User: The target is the flagellar protein FlgN from Desulfolutivibrio: MTSRIIASLNRQEKALALLAMLQREEFTHLRVLDPTKVAGLEFSIHELLRQIAVERTELRAIYATIVPAAKRLSEVIHTFSEDQRQRAQALYEGIDRREQACSRQAELNFKMALGFYDQSRSCVEFIQKQLVPTRNVYTAAGRYARATAEPTLVSGRM

The starting design is an 84-residue minibinder: MKSLFEKIFSFLKKNNPKLAEKLKEYLKIILEENDDDDDDDDIFKKLKKLFQYFRKQTDNPEDIVLLILFIRAFALEIVFLNRN

Co-folded model of the target and the binder:
Amino acid sequence: MTSRIIASLNRQEKALALLAMLQREEFTHLRVLDPTKVAGLEFSIHELLRQIAVERTELRAIYATIVPAAKRLSEVIHTFSEDQRQRAQALYEGIDRREQACSRQAELNFKMALGFYDQSRSCVEFIQKQLVPTRNVYTAAGRYARATAEPTLVSGRM
Amino acid sequence: MKSLFEKIFSFLKKNNPKLAEKLKEYLKIILEENDDDDDDDDIFKKLKKLFQYFRKQTDNPEDIVLLILFIRAFALEIVFLNRN
């Protein structure tokens, strides 16, 4: 039983390391506005998360066979040999560190994507407004708009 | 401190409140599906349904990327809270 727990923790830490690598690759594709490559990573990232969730469900079952109603490593680790206890604790701490890295990278990736989304929407909405002709009909007739071209939404703060 | 999802949602709400409200409504719709058994695997099925629903609403790749990353923040939150 203990060896199965340690094997699961090891697989989880490796999966999280790969997840962080894929999220860093995703960031590079976001920086250059390549949504196709971002979408291409989605399946692999989703599968890693699903695999980690499955590992954790299976660990709950294993924990409960050792100590009734146990759901976490902390509730069973006292039954481990000293060597296995040290190994399990090191893996658990490594998992925590890698989860924090994955969370930080996810926040960065989302912020990058939202910045491009807001910029893209503004451009599309501006173009759509320029293609609707009715507003110019009632003003073109001589409101003395000395419009040289009205500045498009090119950033008035330039 | 705020969780990952709370940070992301707060950032979205501050920068694009209309989009934040649309995504919040979709989460409510998907989470209100009739499902009497709360199985950890069911959350991934619900998130897949959410993604598929939104994907059909748009052809814009930037929308799809933002959806992917928003759903991932929620998935990360759920999985990482269940560390055991």

How does it sit on the target?

Model: The structures and binding effects described here all come from prediction, with no laboratory measurement behind them.

The binder's fourth helix lies along the target's helices, setting Val65, Leu66, Leu69, Leu76, Val79 and Phe80 against a largely hydrophobic surface. Its first helix covers target Phe110, while its third rests Phe44 against target His46, Leu49 and Arg50. Its C-terminal tail reaches the region around target Arg56 and Tyr92.

User: What does Lys7→His/Asn84→Gln do to the binder?

Model: It ranks worse than the start, which remains the reference, meaning the best design so far. His7 adds a hydrogen bond to target Glu107, but the longer Gln84 loses contact with target Leu59 and Arg72, along with a hydrogen bond to target Tyr63. The pose shifts too. A looser tail may be responsible, though the mutations are not separated.

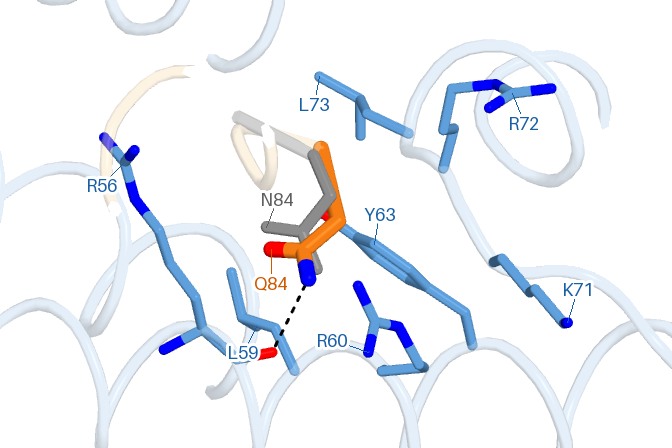
Asn84→Gln, with the old side chain in gray, the new in orange, and target residues including Arg56, Leu59 and Tyr63 in blue. Dashes in these pictures mark polar contacts in a single prediction; a bond that most other predictions lack is treated as absent in the text.

User: What about Asn82→Gln?

Model: The ranking is about the same, so the reference stays. Although the pose moves, either amide only grazes target Arg56 and Arg60, and the extra length seems to offer little.

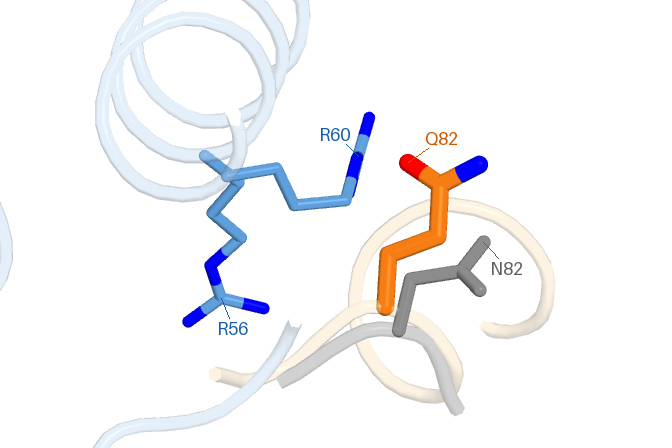
Asn82→Gln beside target Arg56 and Arg60.

User: How does Asp63→Glu/Asn84→Ile fare?

Model: This pair ranks better and becomes the reference. Ile84 gives up hydrogen bonds to target Arg56 and Tyr63, keeps the backbone link to target Leu73, and settles against target Leu9, Tyr92 and Ile95. That nonpolar patch plausibly suits a branched hydrocarbon.

Binder Arg83 stops leaning on the patch, and binder Asn82 gains hydrogen bonds to target Arg56 and Arg60. Meanwhile, the longer Glu63 lies more fully against target Tyr117, so either mutation could contribute.

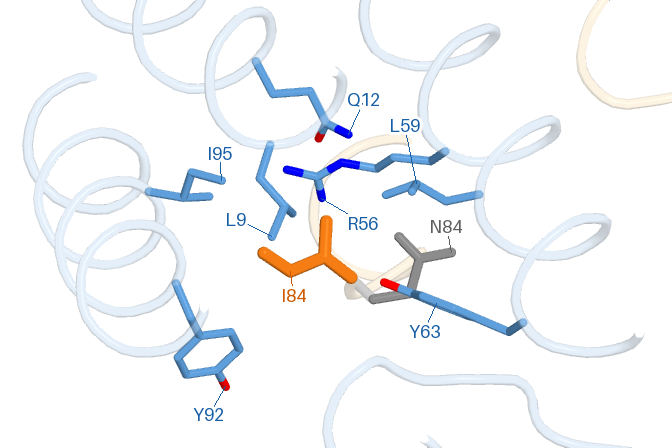
Asn84→Ile among target Leu9, Arg56, Tyr92 and Ile95.

User: And Leu66→Arg?

Model: By the model, binding becomes less likely, and Leu66 is kept. Leucine touches target Phe110, Ala113, Leu114 and Tyr117. Arginine hydrogen-bonds to the Ala113 backbone but loses both aromatic neighbors, probably a poor trade that also puts a charge in a greasy site.

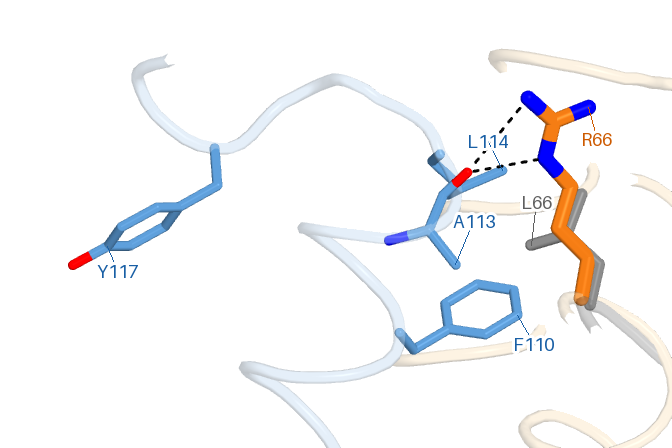
Leu66→Arg with target Phe110, Ala113, Leu114 and Tyr117.

User: What happens with Phe51→Lys/Arg72→Gln?

Model: The design ranks better, and both mutations carry forward. Phe51 has no steady partner, whereas Lys51 forms a salt bridge with target Glu42 and a hydrogen bond with target His46. At binder position 72, glutamine replaces the salt bridge to target Glu26 with a hydrogen bond and still touches target Ile45. The new charge pair is an appealing explanation, but this round does not isolate it.

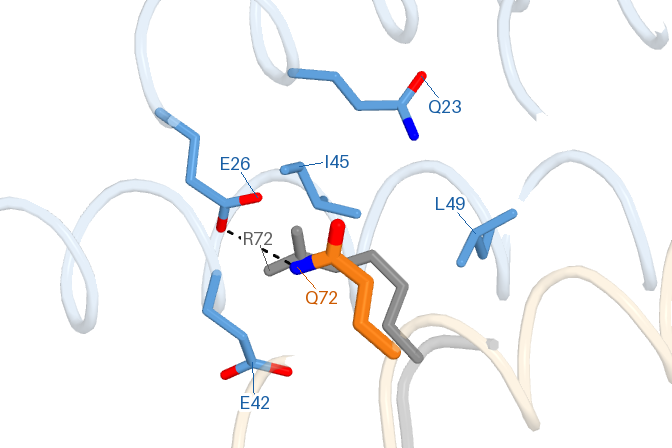
Arg72→Gln near target Glu26, Glu42 and Ile45.

User: How about Asp40→Phe?

Model: It ranks better, giving a new reference. Asp40 pairs with target Arg60 in the starting design, but by now has no lasting contact. Phenylalanine rests on target Ala53, whose small side chain presumably leaves room for a ring.

The binder's first helix also adjusts: Lys7 gains a salt bridge to target Glu107 and Asn15 a hydrogen bond to target Asp118, while some hydrophobic contact is lost. The benefit may therefore not be wholly local.

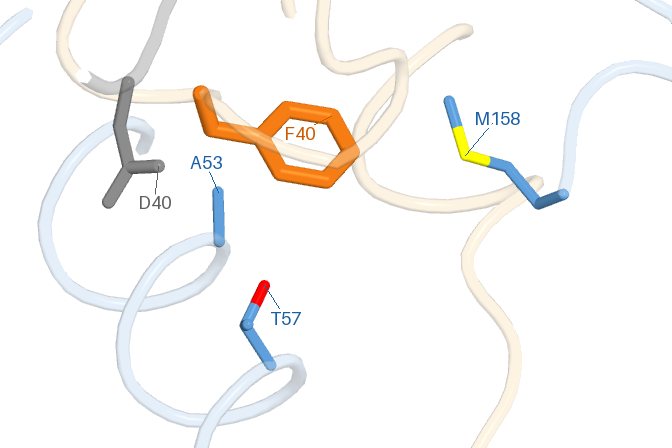
Asp40→Phe near target Ala53 and Thr57, with the old binder laid onto the new pose.

User: What comes of Ile8→Met/Glu62→Ile?

Model: It ranks far worse, and neither is kept. Met8 touches target Phe110 just as isoleucine does. Ile62 stays against target Leu33 and Phe116 but exchanges Ser120 for Tyr117. Elsewhere, binder Leu4, Phe11 and Asn15 lose their respective contacts with target Ala106, Glu107 and Asp118. The first helix may be seated less well, though the contacts do not fully explain so large a drop.

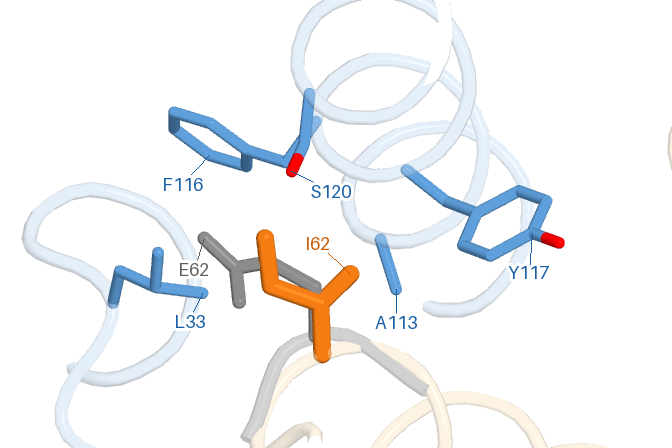
Glu62→Ile with target Leu33, Phe116, Tyr117 and Ser120.

User: And Lys24→Met/Phe80→Glu?

Model: The model finds this less likely to bind, so the reference holds. Phe80 nestles against target Leu16, Glu99 and Cys102. Glutamate abandons them for a hydrogen bond to target Ser103, and the pose shifts. Removing the ring and placing an acid near Glu99 probably matters more than Met24, which goes from no steady contact to merely brushing target Thr152.

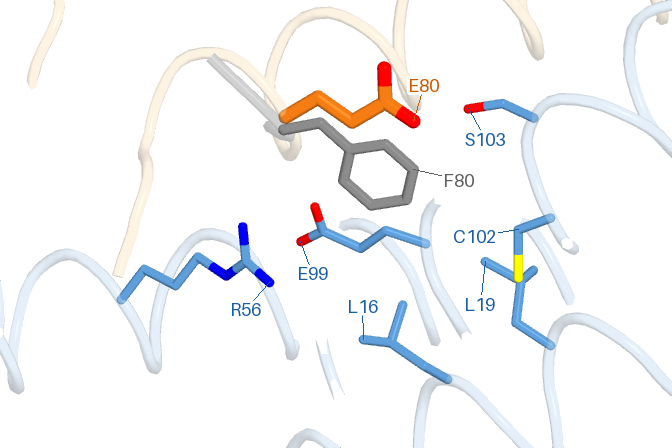
Phe80→Glu among target Leu16, Glu99, Cys102 and Ser103.

User: What does Phe80→Arg do alone?

Model: It also ranks worse, and Phe80 stays. Arginine only skims target Arg56, Glu99 and Ser103, and in the altered pose binder Val79 leaves target Ala53. With neither charge favored, the site appears to want hydrophobic bulk.

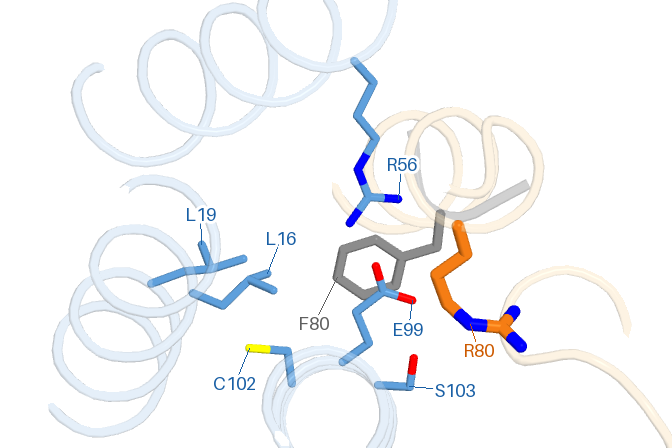
Phe80→Arg near target Leu16, Arg56, Glu99 and Ser103.

User: Where does Phe44→His/Ile84→Met land?

Model: It ranks worse than the reference and is dropped. The smaller, more polar His44 still touches target His46 but loses Leu49 and Arg50. Met84 keeps isoleucine's side-chain neighbors, yet its backbone no longer hydrogen-bonds to target Tyr63 or Leu73. Either loss could account for the result.

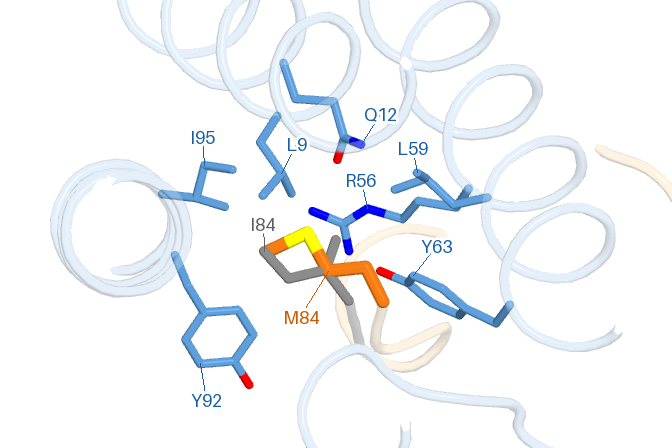
Ile84→Met with target Leu9, Leu59, Tyr63, Tyr92 and Ile95.

User: What about Glu25→Leu/Lys49→Ile?

Model: The ranking is essentially unchanged, and the reference stands. Neither binder position makes steady contact with the target before or after, which fits that result.

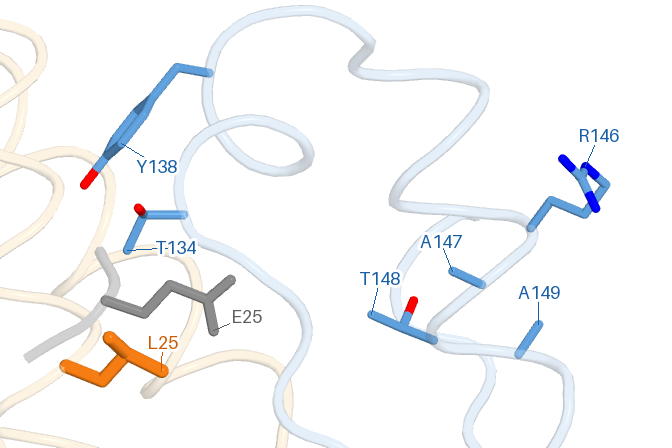
Glu25→Leu with target Thr134, Tyr138 and Arg146.

User: How does Leu66→Phe/Ile84→Met do?

Model: By the model it is far less likely to bind, so both are discarded. Phe66 retains target Phe110, Leu114 and Tyr117 but loses Ala113, and Met84 again lacks the backbone hydrogen bonds. The pose shifts, and binder Asn15 loses hydrogen bonds too. The ring may be too bulky for leucine's place, although Met84 could share the blame.

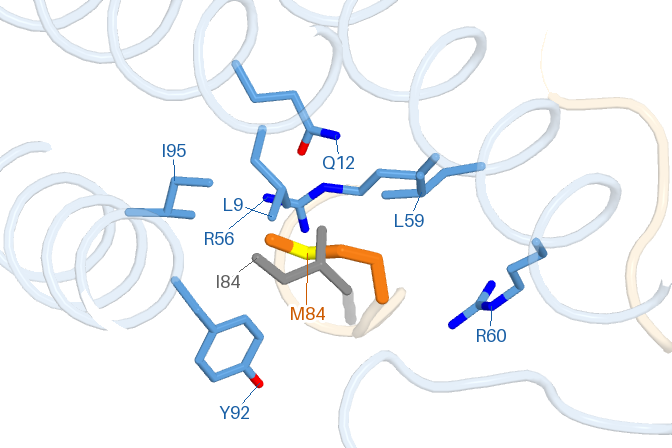
Ile84→Met among target Leu9, Arg56, Leu59, Tyr92 and Ile95.

User: And Asn15→Phe/Lys28→Tyr?

Model: This round comes out about level, and neither mutation is adopted. With a shift in pose, Phe15 lies against target Leu114 and Asp118, giving up asparagine's hydrogen bonds to target Asp118 and Arg121. Binder position 28 has no steady partner either way. Those bonds thus look replaceable, which cautions against blaming earlier drops on their loss alone.

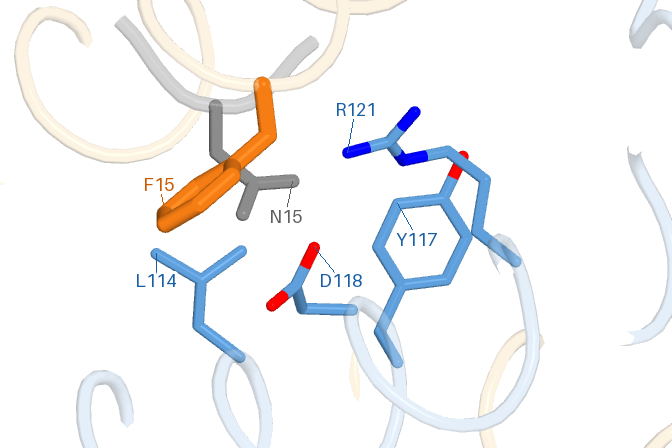
Asn15→Phe beside target Leu114, Asp118 and Arg121.

User: What is the effect of Phe11→Tyr/Glu63→Asp?

Model: It ranks about the same, leaving the reference in place. Tyr11 preserves the ring's contacts with target Glu107, Phe110 and Lys111 and adds a hydrogen bond to Glu107. Either acid at binder position 63 reaches target Tyr117. This hints that Ile84 matters more than Glu63 in their joint gain, though Tyr11 could mask a cost.

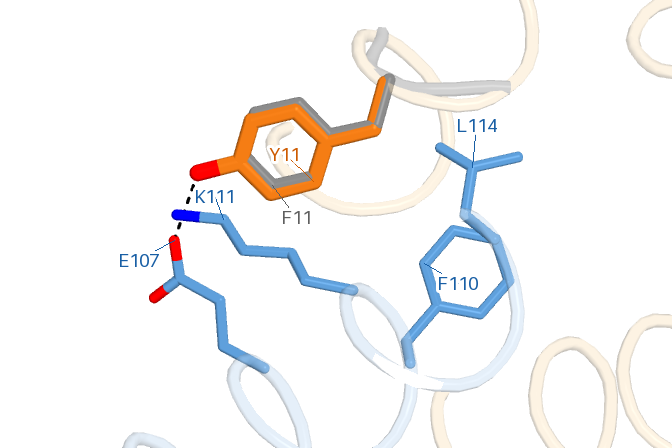
Phe11→Tyr with target Glu107, Phe110 and Lys111.

User: What about Glu62→Ile/Ile84→Asn?

Model: The pair ranks worse and is not kept. Asn84 regains its hydrogen bond to the backbone of target Arg56 but leaves target Leu9, Tyr92 and Ile95, as binder Arg83 moves back onto part of that patch. Ile62 again swaps target Ser120 for Tyr117. This fits a preference for isoleucine at 84, but Ile62 appears in another lower-ranked pair, so the cause remains unresolved.

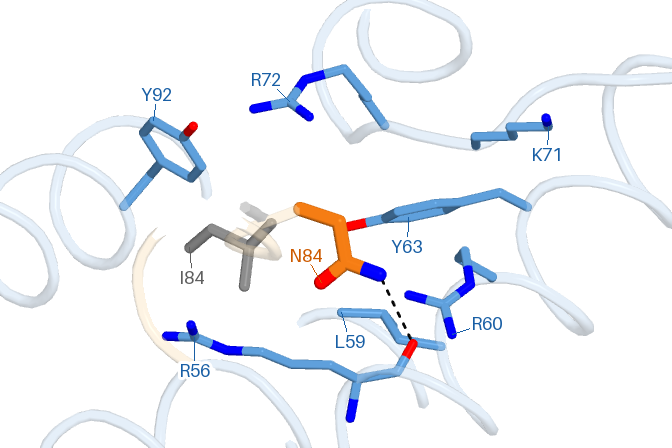
Ile84→Asn near target Arg56, Leu59, Tyr63 and Tyr92.

User: Which design is best overall?

Model: The best carries Asp40→Phe/Phe51→Lys/Asp63→Glu/Arg72→Gln/Asn84→Ile. It ranks far better than the start, and its interface is predicted with confidence.

Its sequence is: MKSLFEKIFSFLKKNNPKLAEKLKEYLKIILEENDDDDDFDDIFKKLKKLKQYFRKQTDNPEEIVLLILFIQAFALEIVFLNRI

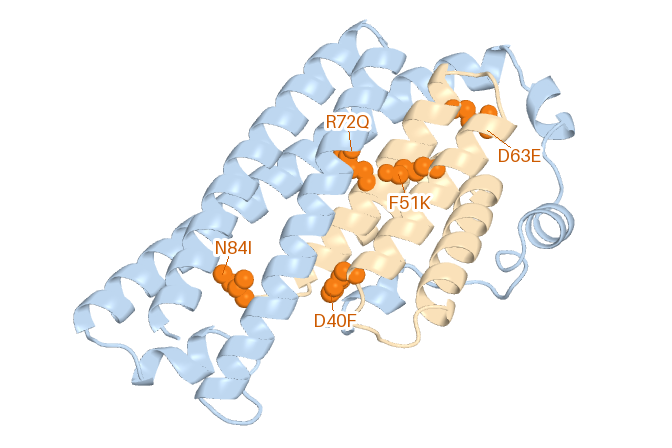
The whole final complex, with the target in pale blue, the binder in pale orange and side chains that differ from the start as orange spheres.

User: So what does this target want from a binder?

Model: The predictions favor a hydrophobic face along the binder's fourth helix, notably leucine at 66 against target Phe110 and Ala113, and phenylalanine at 80 against target Leu16 and Cys102. Aromatic rings at binder positions 11, 40 and 44 extend that surface, with Phe40 the only gain traced to a lone mutation. At the tail, they favor designs with Ile84, which combines nonpolar contact with backbone hydrogen bonds.

Facing target Glu42 and Glu26, the favored binder pair is Lys51 and Gln72, a positive charge and a neutral hydrogen-bond donor.

The predictions argue against arginine at binder position 66 and either charge at 80. Ile62, Met84, His44 and Phe66 also look worth avoiding, though each appears only alongside another mutation. Above all, they do not favor giving up well-fitted hydrophobic contact to gain a hydrogen bond.